The site on the Spo0A C-terminal domain-containing protein from Bacillota poses a mixed chemical problem. Its helices present nonpolar side chains close to a lysine and a glutamate, while an adjoining loop offers polar side chains and backbone groups, so an antibody Fv must accommodate both kinds of surface. All structures and binding outcomes described here are computed, and none is measured.

Target sequence: MRQMVEKELLLLGAPTGRLGYAQMACAIELILSESQILSTTRVLYPKVAKICGTKPARIERNVREEIRAIWDYGNQARLDTMFYNRDKYPPGNKEFLYTVAKHLEQALSV

Starting design: VH: QITLKESGPTLVKPTQTLTLTCTFSGFSLAFGIIHVSWIRQPPGKALEWLALIRASDNEYNNPSLKSRLTVTKDTSKNQVVLTMTNMDPVDTATYYCARDSFLGFFLLWGQGTLVTVSS VL: DIQMTQSPSSLSTSVGDRVTITCRASQGIGNMLAWYQQKPGKAPKLLIYEASTLKSGVASRFSGSGSGTDFTFTISSLQPEDVATYFCQQSQEEPTTFGQGTKLEIK

In silico complex, binder last:
Amino acid sequence: MRQMVEKELLLLGAPTGRLGYAQMACAIELILSESQILSTTRVLYPKVAKICGTKPARIERNVREEIRAIWDYGNQARLDTMFYNRDKYPPGNKEFLYTVAKHLEQALSV
Amino acid sequence: QITLKESGPTLVKPTQTLTLTCTFSGFSLAFGIIHVSWIRQPPGKALEWLALIRASDNEYNNPSLKSRLTVTKDTSKNQVVLTMTNMDPVDTATYYCARDSFLGFFLLWGQGTLVTVSS
Amino acid sequence: DIQMTQSPSSLSTSVGDRVTITCRASQGIGNMLAWYQQKPGKAPKLLIYEASTLKSGVASRFSGSGSGTDFTFTISSLQPEDVATYFCQQSQEEPTTFGQGTKLEIK
Repeated sequence: MRQMVEKELLLLGAPTGRLGYAQMACAIELILSESQILSTTRVLYPKVAKICGTKPARIERNVREEIRAIWDYGNQARLDTMFYNRDKYPPGNKEFLYTVAKHLEQALSV
Repeated sequence: QITLKESGPTLVKPTQTLTLTCTFSGFSLAFGIIHVSWIRQPPGKALEWLALIRASDNEYNNPSLKSRLTVTKDTSKNQVVLTMTNMDPVDTATYYCARDSFLGFFLLWGQGTLVTVSS
Repeated sequence: DIQMTQSPSSLSTSVGDRVTITCRASQGIGNMLAWYQQKPGKAPKLLIYEASTLKSGVASRFSGSGSGTDFTFTISSLQPEDVATYFCQQSQEEPTTFGQGTKLEIK
């Protein structure tokens, strides 16, 4: 599962040298495998932080910075297939993470 | 093409335990992204969700039936198994397995198997 | 548990007509609602999720709208193959629950 998530992040143009890359991959993996993680602040980030050995607030910031890098410098054509009426500003962390997770899940429904 | 198929007995006597197997084809449950629910439909009635096993192996059961239900996953056989104890004629229904979205919607359904509970 | 109530329970109309089915939740569910089609003797098929998102491969004549407690499913121009029972389903909280269904027939 991690390889599938990382492949998608690479196709989106995610910078791999930032802490947020691995933390985002972990977050999406948890969303796909555990379901019903409806709160990023109360549930998702604490779980990622425990796995990665850091604080939930650091996960939130690192993921936000990774999303901004993807939005500004990543694969624009691929982003357009996932996000309708894209703004110059990135979506919030929850919206971005869940949109990527939905895309991956749909790719398996055929 | 991913498909699901239910298998098991079509006739069960009252008080017996029902065991149904859902077999996945075209995708491996070991990949760790597939959630599976069991859902039933009594003849002419609404669908009722029974139980869920998540890709993380966590099990959730409908509270109205939780003491009667067990769901297990065998990734080596690509199967999910429902066990339902103390069957009663009111449990007569078509039983479906389904692939759940992580949002809780049912993306893909098996064809269903009718289970009749009678003496 | 969240109760899902559909209206009408049955509907008979002509090919080419616009069909509207409603679903009401007993409490707010945001957009966590799906619509399914079930033909006689067959398993349900997911048409719409998150209230308005059409599943890939589903015909564009199907649509959904609403949020909160009141939801609408529409077939813009009824086709002969659309004869089925249609169900709504909420996934906001467990246990997930279904509407009682709307049987759609052609005159």

Residues are numbered sequentially along each chain, without an antibody numbering scheme. In the starting model, heavy-chain CDR-H3 lies against the target helix bearing Lys102 and Glu105, CDR-H2 meets the target segment from Ser33 to Gln36, and CDR-H1 reaches target Met1, Met4 and Leu108. The light chain contacts target Gln36, Lys102 and Gln106. Each trial is made on, and compared with, the working design, meaning the highest-ranked variant up to that point.

In trial 1, heavy-chain Leu107→Ala is predicted to bind worse than the starting design. This CDR-H3 leucine rests against target Glu105, and a lone methyl group probably cannot cover the same surface. The variant has no reliably modelled binding geometry, so its own contacts are unknown.

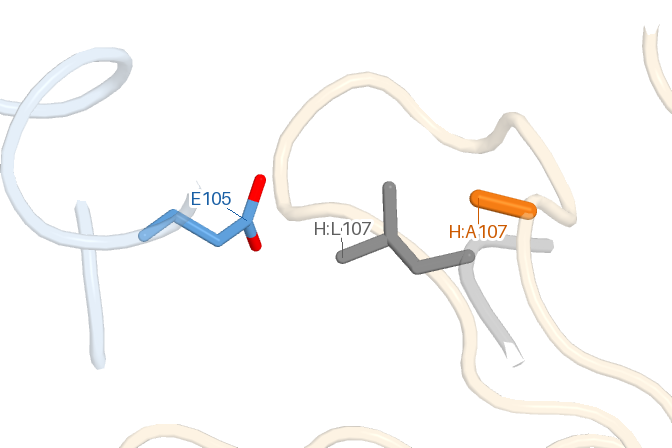
Heavy-chain Leu107→Ala is shown beside target Glu105, with the old side chain in gray, the new one in orange and the target in blue. Throughout, dashed lines are the polar contacts of just the one model drawn; only those that persist from model to model count as bonds in the text.

Trial 2, light-chain Glu50→Asp, scores about level with the working design and is not retained. Both acids form a salt bridge from CDR-L2 to target Lys102, which suggests that the pairing tolerates a side chain shorter by one methylene group.

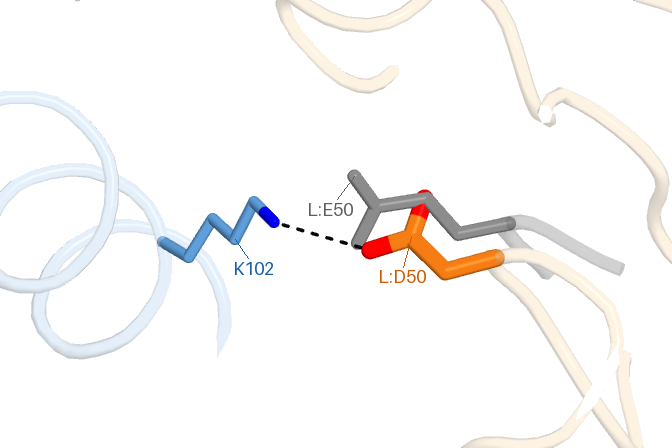
Light-chain Glu50→Asp is shown with target Lys102.

Heavy-chain His35→Asn underperforms in silico in trial 3. The CDR-H1 histidine hydrogen-bonds to the backbone of target Leu32 and lies against target Ser33 and Ser35. Asparagine can also form hydrogen bonds but may lack the ring's reach and surface, although the variant is placed too uncertainly to confirm this.

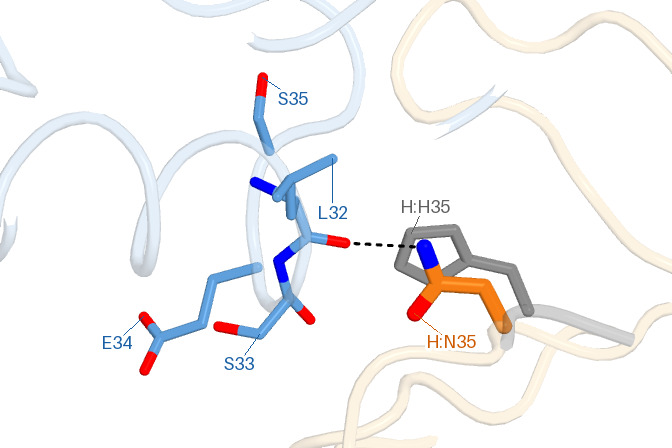
Heavy-chain His35→Asn is shown with target Leu32, Ser33, Glu34 and Ser35.

Trial 4 combines heavy-chain Gly32→Val/Leu103→Val and comes out far behind in the prediction. In the working design, Gly32 of CDR-H1 only grazes target Met1 and Ser33, while Leu103 of CDR-H3 leans on target Lys102. Valine could crowd the first position or fall short at the second, but no dependable complex emerges and the effects cannot be separated.

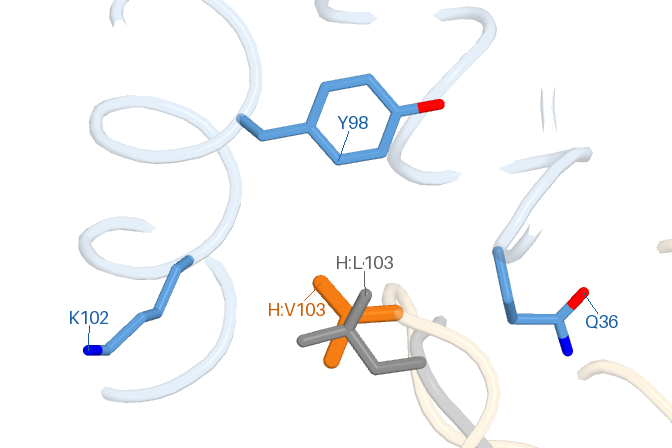
Heavy-chain Leu103→Val is shown with target Gln36, Tyr98 and Lys102.

In trial 5, heavy-chain Phe31→Met/Phe102→Leu scores far below the working design. Phe31 in CDR-H1 covers target Met1 and Met4, and Phe102 in CDR-H3 sits among target Ile31, Leu32, Ser35, Tyr98, Ala101, Lys102 and Glu105. Both replacements remain nonpolar, so ring shape or size may matter at one or both positions. The model gives no firm placement for the variant.

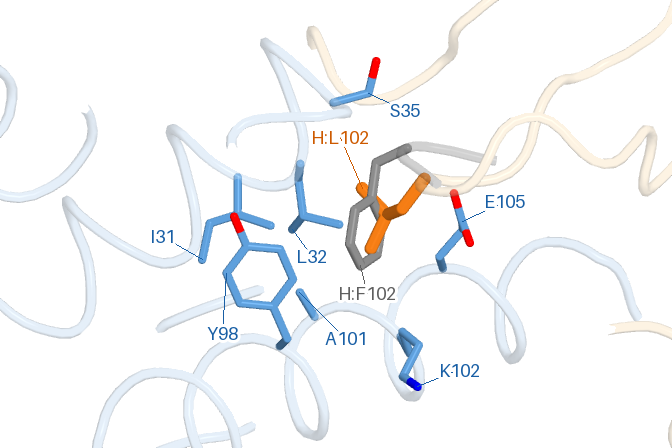
Heavy-chain Phe102→Leu is shown among target residues including Ile31, Leu32, Tyr98 and Glu105.

Trial 6, heavy-chain Arg54→Asp, is predicted to bind better and becomes the working design. The CDR-H2 arginine lies along target Glu34 and Gln36, hydrogen-bonding to the Glu34 backbone and to Ser35 and Gln36. Aspartate instead bonds to the backbone of target Ser35. New packing appears between heavy-chain Tyr60 and target Gln36, light-chain Tyr49 and target Gln106, and light-chain Glu50 and target Lys102, while heavy-chain Phe102 loses touch with target Ser35. Charge pairing does not explain a gain from placing an acid near a glutamate. More plausibly, the shorter side chain lets the Fv settle differently against the loop.

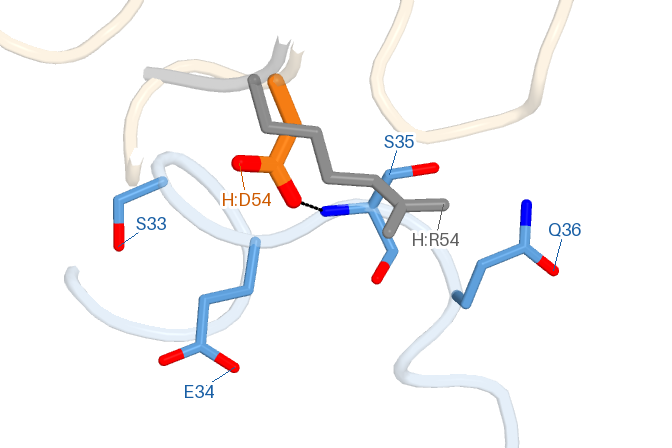
Heavy-chain Arg54→Asp is shown with target Ser33, Glu34, Ser35 and Gln36.

With heavy-chain Ser101→Tyr, trial 7 underperforms by a wide margin in silico. The CDR-H3 serine hydrogen-bonds to target Glu105. Tyrosine carries its hydroxyl much farther out on a bulky ring, which probably forfeits that bond and crowds the helix, though the variant's contacts cannot be assigned.

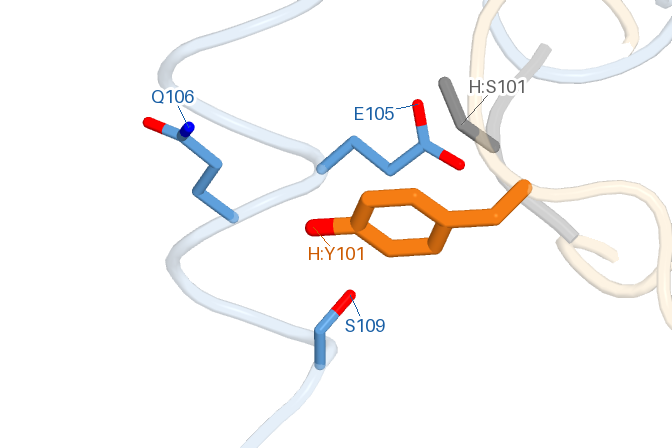
Heavy-chain Ser101→Tyr is shown with target Glu105, Gln106 and Ser109.

Trial 8, heavy-chain Phe102→Trp/light-chain Tyr49→Gln, is predicted to bind far worse. The phenylalanine occupies a pocket between target helices, and the framework tyrosine both touches and hydrogen-bonds to target Gln106. Tryptophan may be too large for the pocket, or glutamine may fail to replace the tyrosine's contacts. With both changed and no trustworthy complex, neither can be singled out.

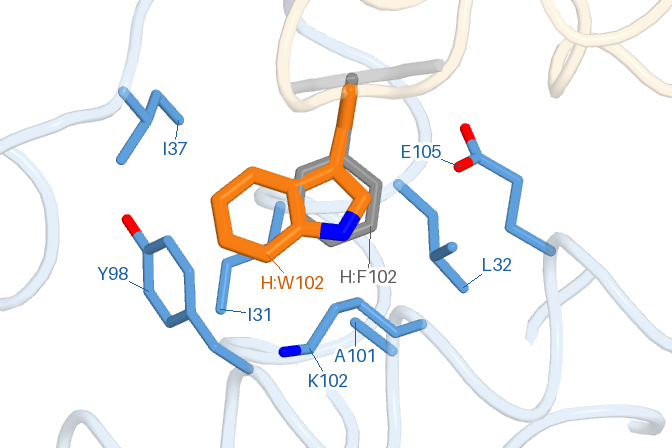
Heavy-chain Phe102→Trp is laid onto the earlier design's pose, among target residues including Ile31, Ile37, Tyr98 and Glu105.

Heavy-chain Leu107→Tyr scores far below the working design in trial 9. The leucine contacts target Glu105, whereas the tyrosine variant cannot be positioned with confidence. Taken with the alanine result, this suggests a space suited to a medium-sized side chain.

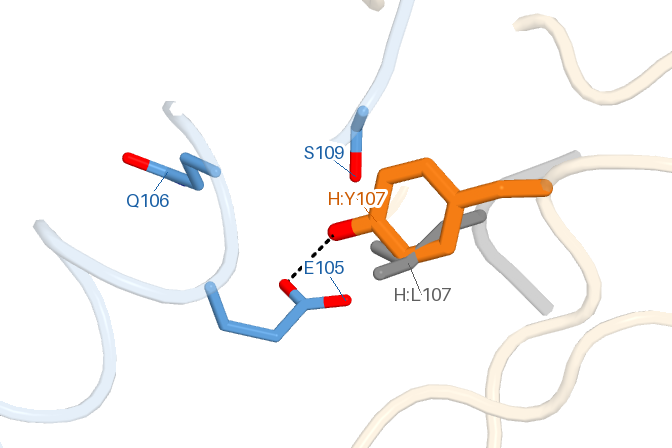
Heavy-chain Leu107→Tyr is shown with target Glu105, Gln106 and Ser109.

In trial 10, heavy-chain Phe31→Arg comes out behind in the prediction. Where the ring covers target Met1 and Met4, arginine merely brushes Met1. The packing gained in trial 6 by heavy-chain Tyr60 and light-chain Tyr49 and Glu50 also disappears. A charged group appears to be a poor partner for the methionines, whose sulfur-containing side chains generally associate well with aromatic rings.

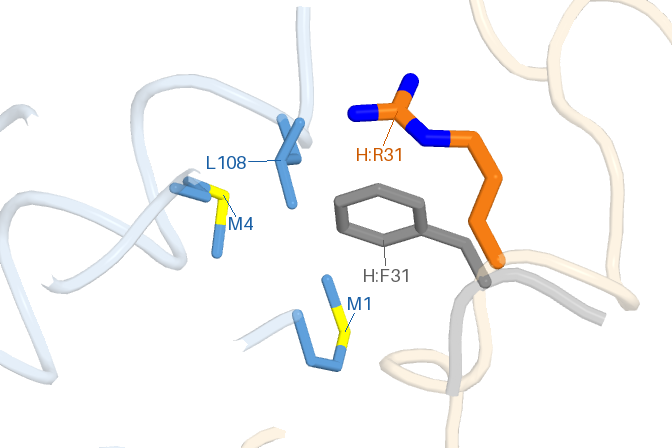
Heavy-chain Phe31→Arg is shown with target Met1, Met4 and Leu108.

Trial 11, heavy-chain Phe102→Asn, is predicted to bind much worse. The ring's neighbours include target Ile31, Leu32, Tyr98 and Ala101. A small amide would presumably underfill this largely nonpolar pocket and be costly to remove from water, but the modelled complex is too uncertain to inspect.

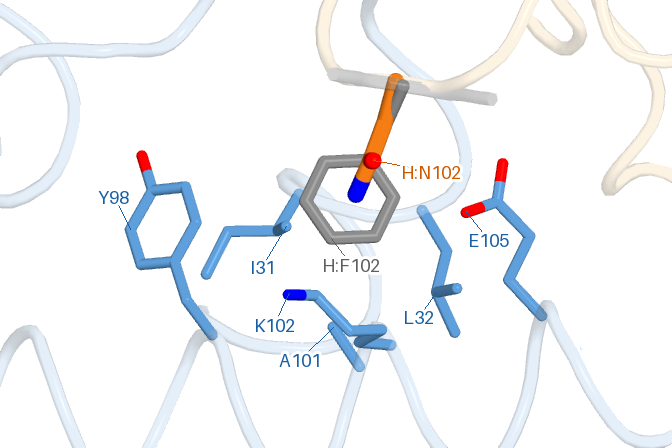
Heavy-chain Phe102→Asn is shown among target residues including Ile31, Leu32, Tyr98 and Ala101.

For trial 12, heavy-chain Phe31→His/light-chain Glu94→Asp underperforms severely in silico. Histidine puts a smaller, more polar ring at the position facing target Met1 and Met4, while aspartate shortens the CDR-L3 side chain that hydrogen-bonds to target Gln36. Either could contribute, and the variant's interface is unresolved.

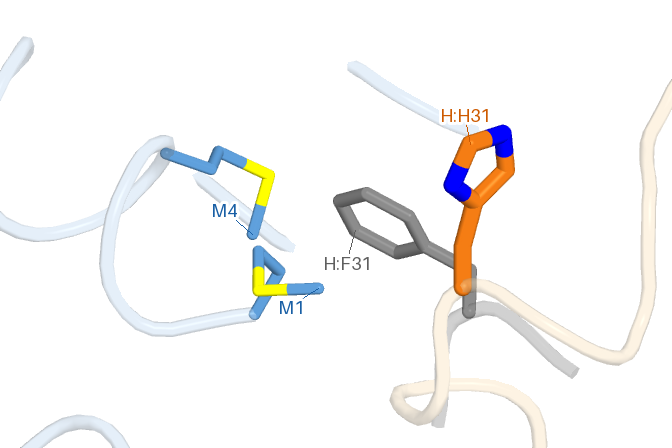
Heavy-chain Phe31→His is shown with target Met1 and Met4.

In trial 13, light-chain Glu94→Leu scores far above the working design and is carried forward. The hydrogen bond to target Gln36 gives way to packing against target Ile37 and Leu38. Covering these nonpolar side chains is probably worth more than a polar contact for which water competes. The gain comes despite lost packing of heavy-chain Ile33 on target Met4 and of light-chain Tyr49 on target Gln106, and a lost hydrogen bond from heavy-chain Arg99 to the target Glu105 backbone.

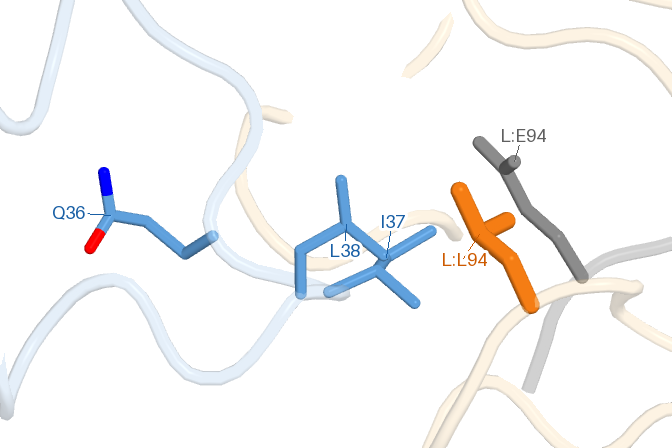
Light-chain Glu94→Leu is shown with target Gln36, Ile37 and Leu38.

Heavy-chain Phe102→Tyr, in trial 14, comes out far behind in the prediction. Tyrosine keeps most of the pocket contacts, along with the hydrogen bonds that this position's backbone now makes to target Gln36 and Glu105, and adds bonds to the backbone of target Tyr98 and Lys102. However, it loses target Leu32, and heavy-chain Leu103 parts from target Lys102. Accommodating the hydroxyl may displace the ring, at a cost the added hydrogen bonds do not repay.

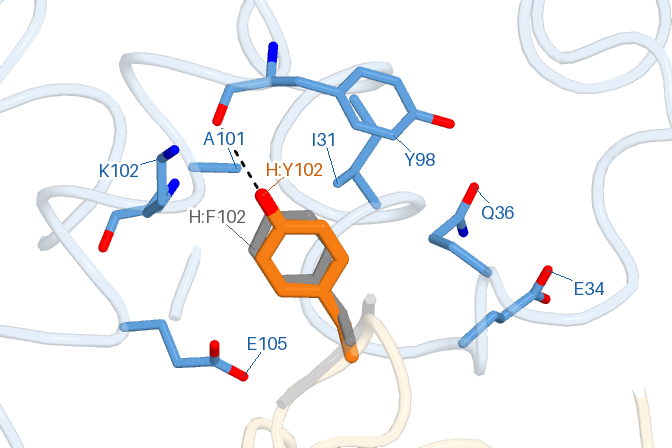
Heavy-chain Phe102→Tyr is shown among target residues including Ile31, Gln36, Tyr98 and Lys102.

Trial 15, heavy-chain Leu107→Glu, scores below the working design. By this stage the leucine makes only marginal contact with target Glu105, but glutamate brings a second negative charge close to it. Repulsion is the likely cause, and new packing between heavy-chain Tyr60 and target Ser35 does not compensate.

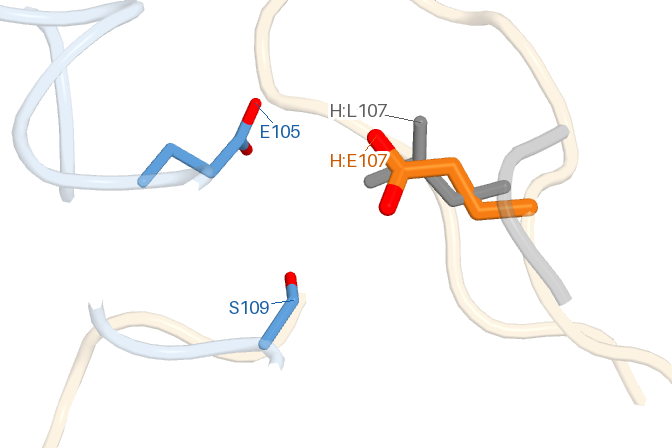
Heavy-chain Leu107→Glu is shown with target Glu105 and Ser109.

In trial 16, heavy-chain Asp100→Ala/light-chain Lys55→Gln outperforms the working design in silico, and both edits are kept. The CDR-H3 position only skims target Glu105 as either aspartate or alanine. In CDR-L2, a lysine with no consistent target contact becomes a glutamine that hydrogen-bonds to target Gln106, while light-chain Tyr49 loses its bond to that residue. Heavy-chain Ile2 and Tyr60 gain packing on target Leu108 and Ser35, respectively, heavy-chain Arg99 regains its bond to the target Glu105 backbone, and heavy-chain Leu103 leaves target Lys102. The benefit could arise from the glutamine's bond, from removing an acid near target Glu105, or from both.

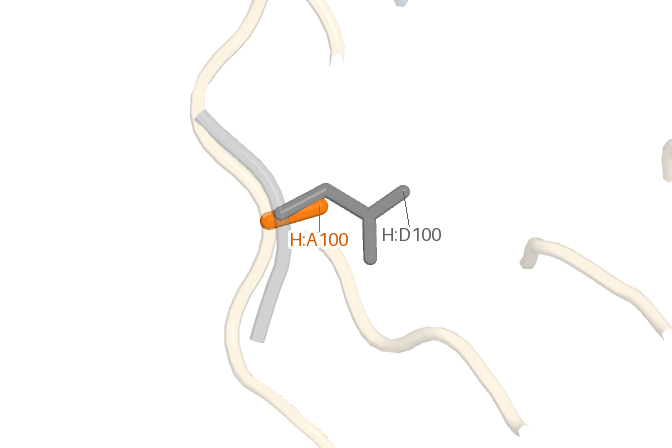
Heavy-chain Asp100→Ala is shown with no target residue close enough to be drawn.

Trial 17, heavy-chain Phe102→Leu, is predicted to bind far worse. Leucine preserves the backbone hydrogen bonds and most of the packing but, like tyrosine, loses target Leu32. Heavy-chain Ile2 also loses contact with target Leu108. This edit, paired with another in trial 5, is thus unfavorable alone in the present background, probably because a branched aliphatic group fills the pocket less well than a flat ring.

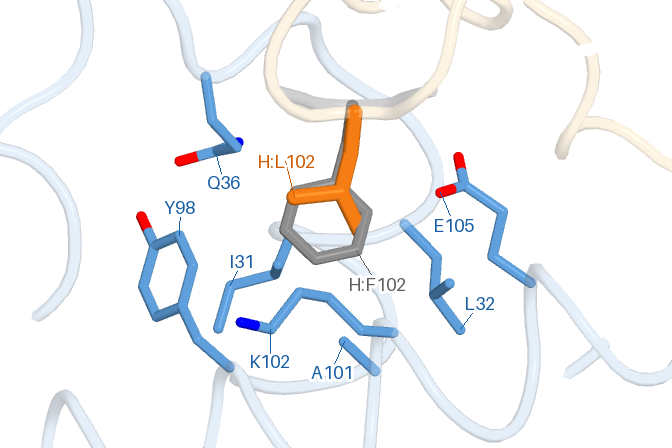
Heavy-chain Phe102→Leu is shown among target residues including Ile31, Leu32, Gln36 and Tyr98.

The best design in the series is that of trial 16, which carries heavy-chain Arg54→Asp/Asp100→Ala and light-chain Lys55→Gln/Glu94→Leu. It is predicted to bind far better than the starting design, and its interface is modelled with confidence.

Final design: VH: QITLKESGPTLVKPTQTLTLTCTFSGFSLAFGIIHVSWIRQPPGKALEWLALIDASDNEYNNPSLKSRLTVTKDTSKNQVVLTMTNMDPVDTATYYCARASFLGFFLLWGQGTLVTVSS VL: DIQMTQSPSSLSTSVGDRVTITCRASQGIGNMLAWYQQKPGKAPKLLIYEASTLQSGVASRFSGSGSGTDFTFTISSLQPEDVATYFCQQSQELPTTFGQGTKLEIK

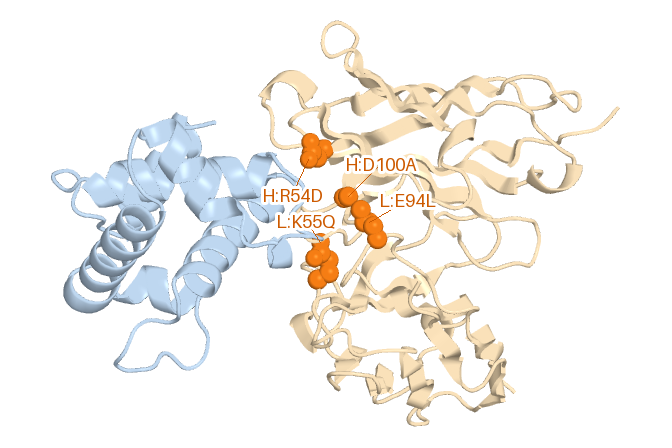
The whole final complex is shown with the target in pale blue, the binder in pale orange and the side chains that differ from the start as orange spheres.

For this target, the predictions favor a phenylalanine at heavy-chain position 102, seated among target Ile31, Leu32, Tyr98 and Ala101. Around it they favor nonpolar cover for nonpolar patches, with light-chain Leu94 on target Ile37 and heavy-chain Phe31 on target Met1 and Met4. The preferred polar contacts are heavy-chain His35 and Asp54 on the target backbone at Leu32 and Ser35, and either acid at light-chain position 50 opposite target Lys102. Near target Glu105, a small serine suits heavy-chain position 101 and a medium-sized leucine suits position 107. Light-chain Gln55, facing target Gln106, is supported only in combination with heavy-chain Ala100.

The predictions disfavor leucine, asparagine or even tyrosine at heavy-chain position 102. Elsewhere on the heavy chain, they argue against tyrosine at 101 or 107, alanine or a negative charge at 107, arginine facing the methionines at 31, and asparagine at 35. Overall, they appear to favor side chains that match the local shape and polarity over those that simply add hydrogen bonds.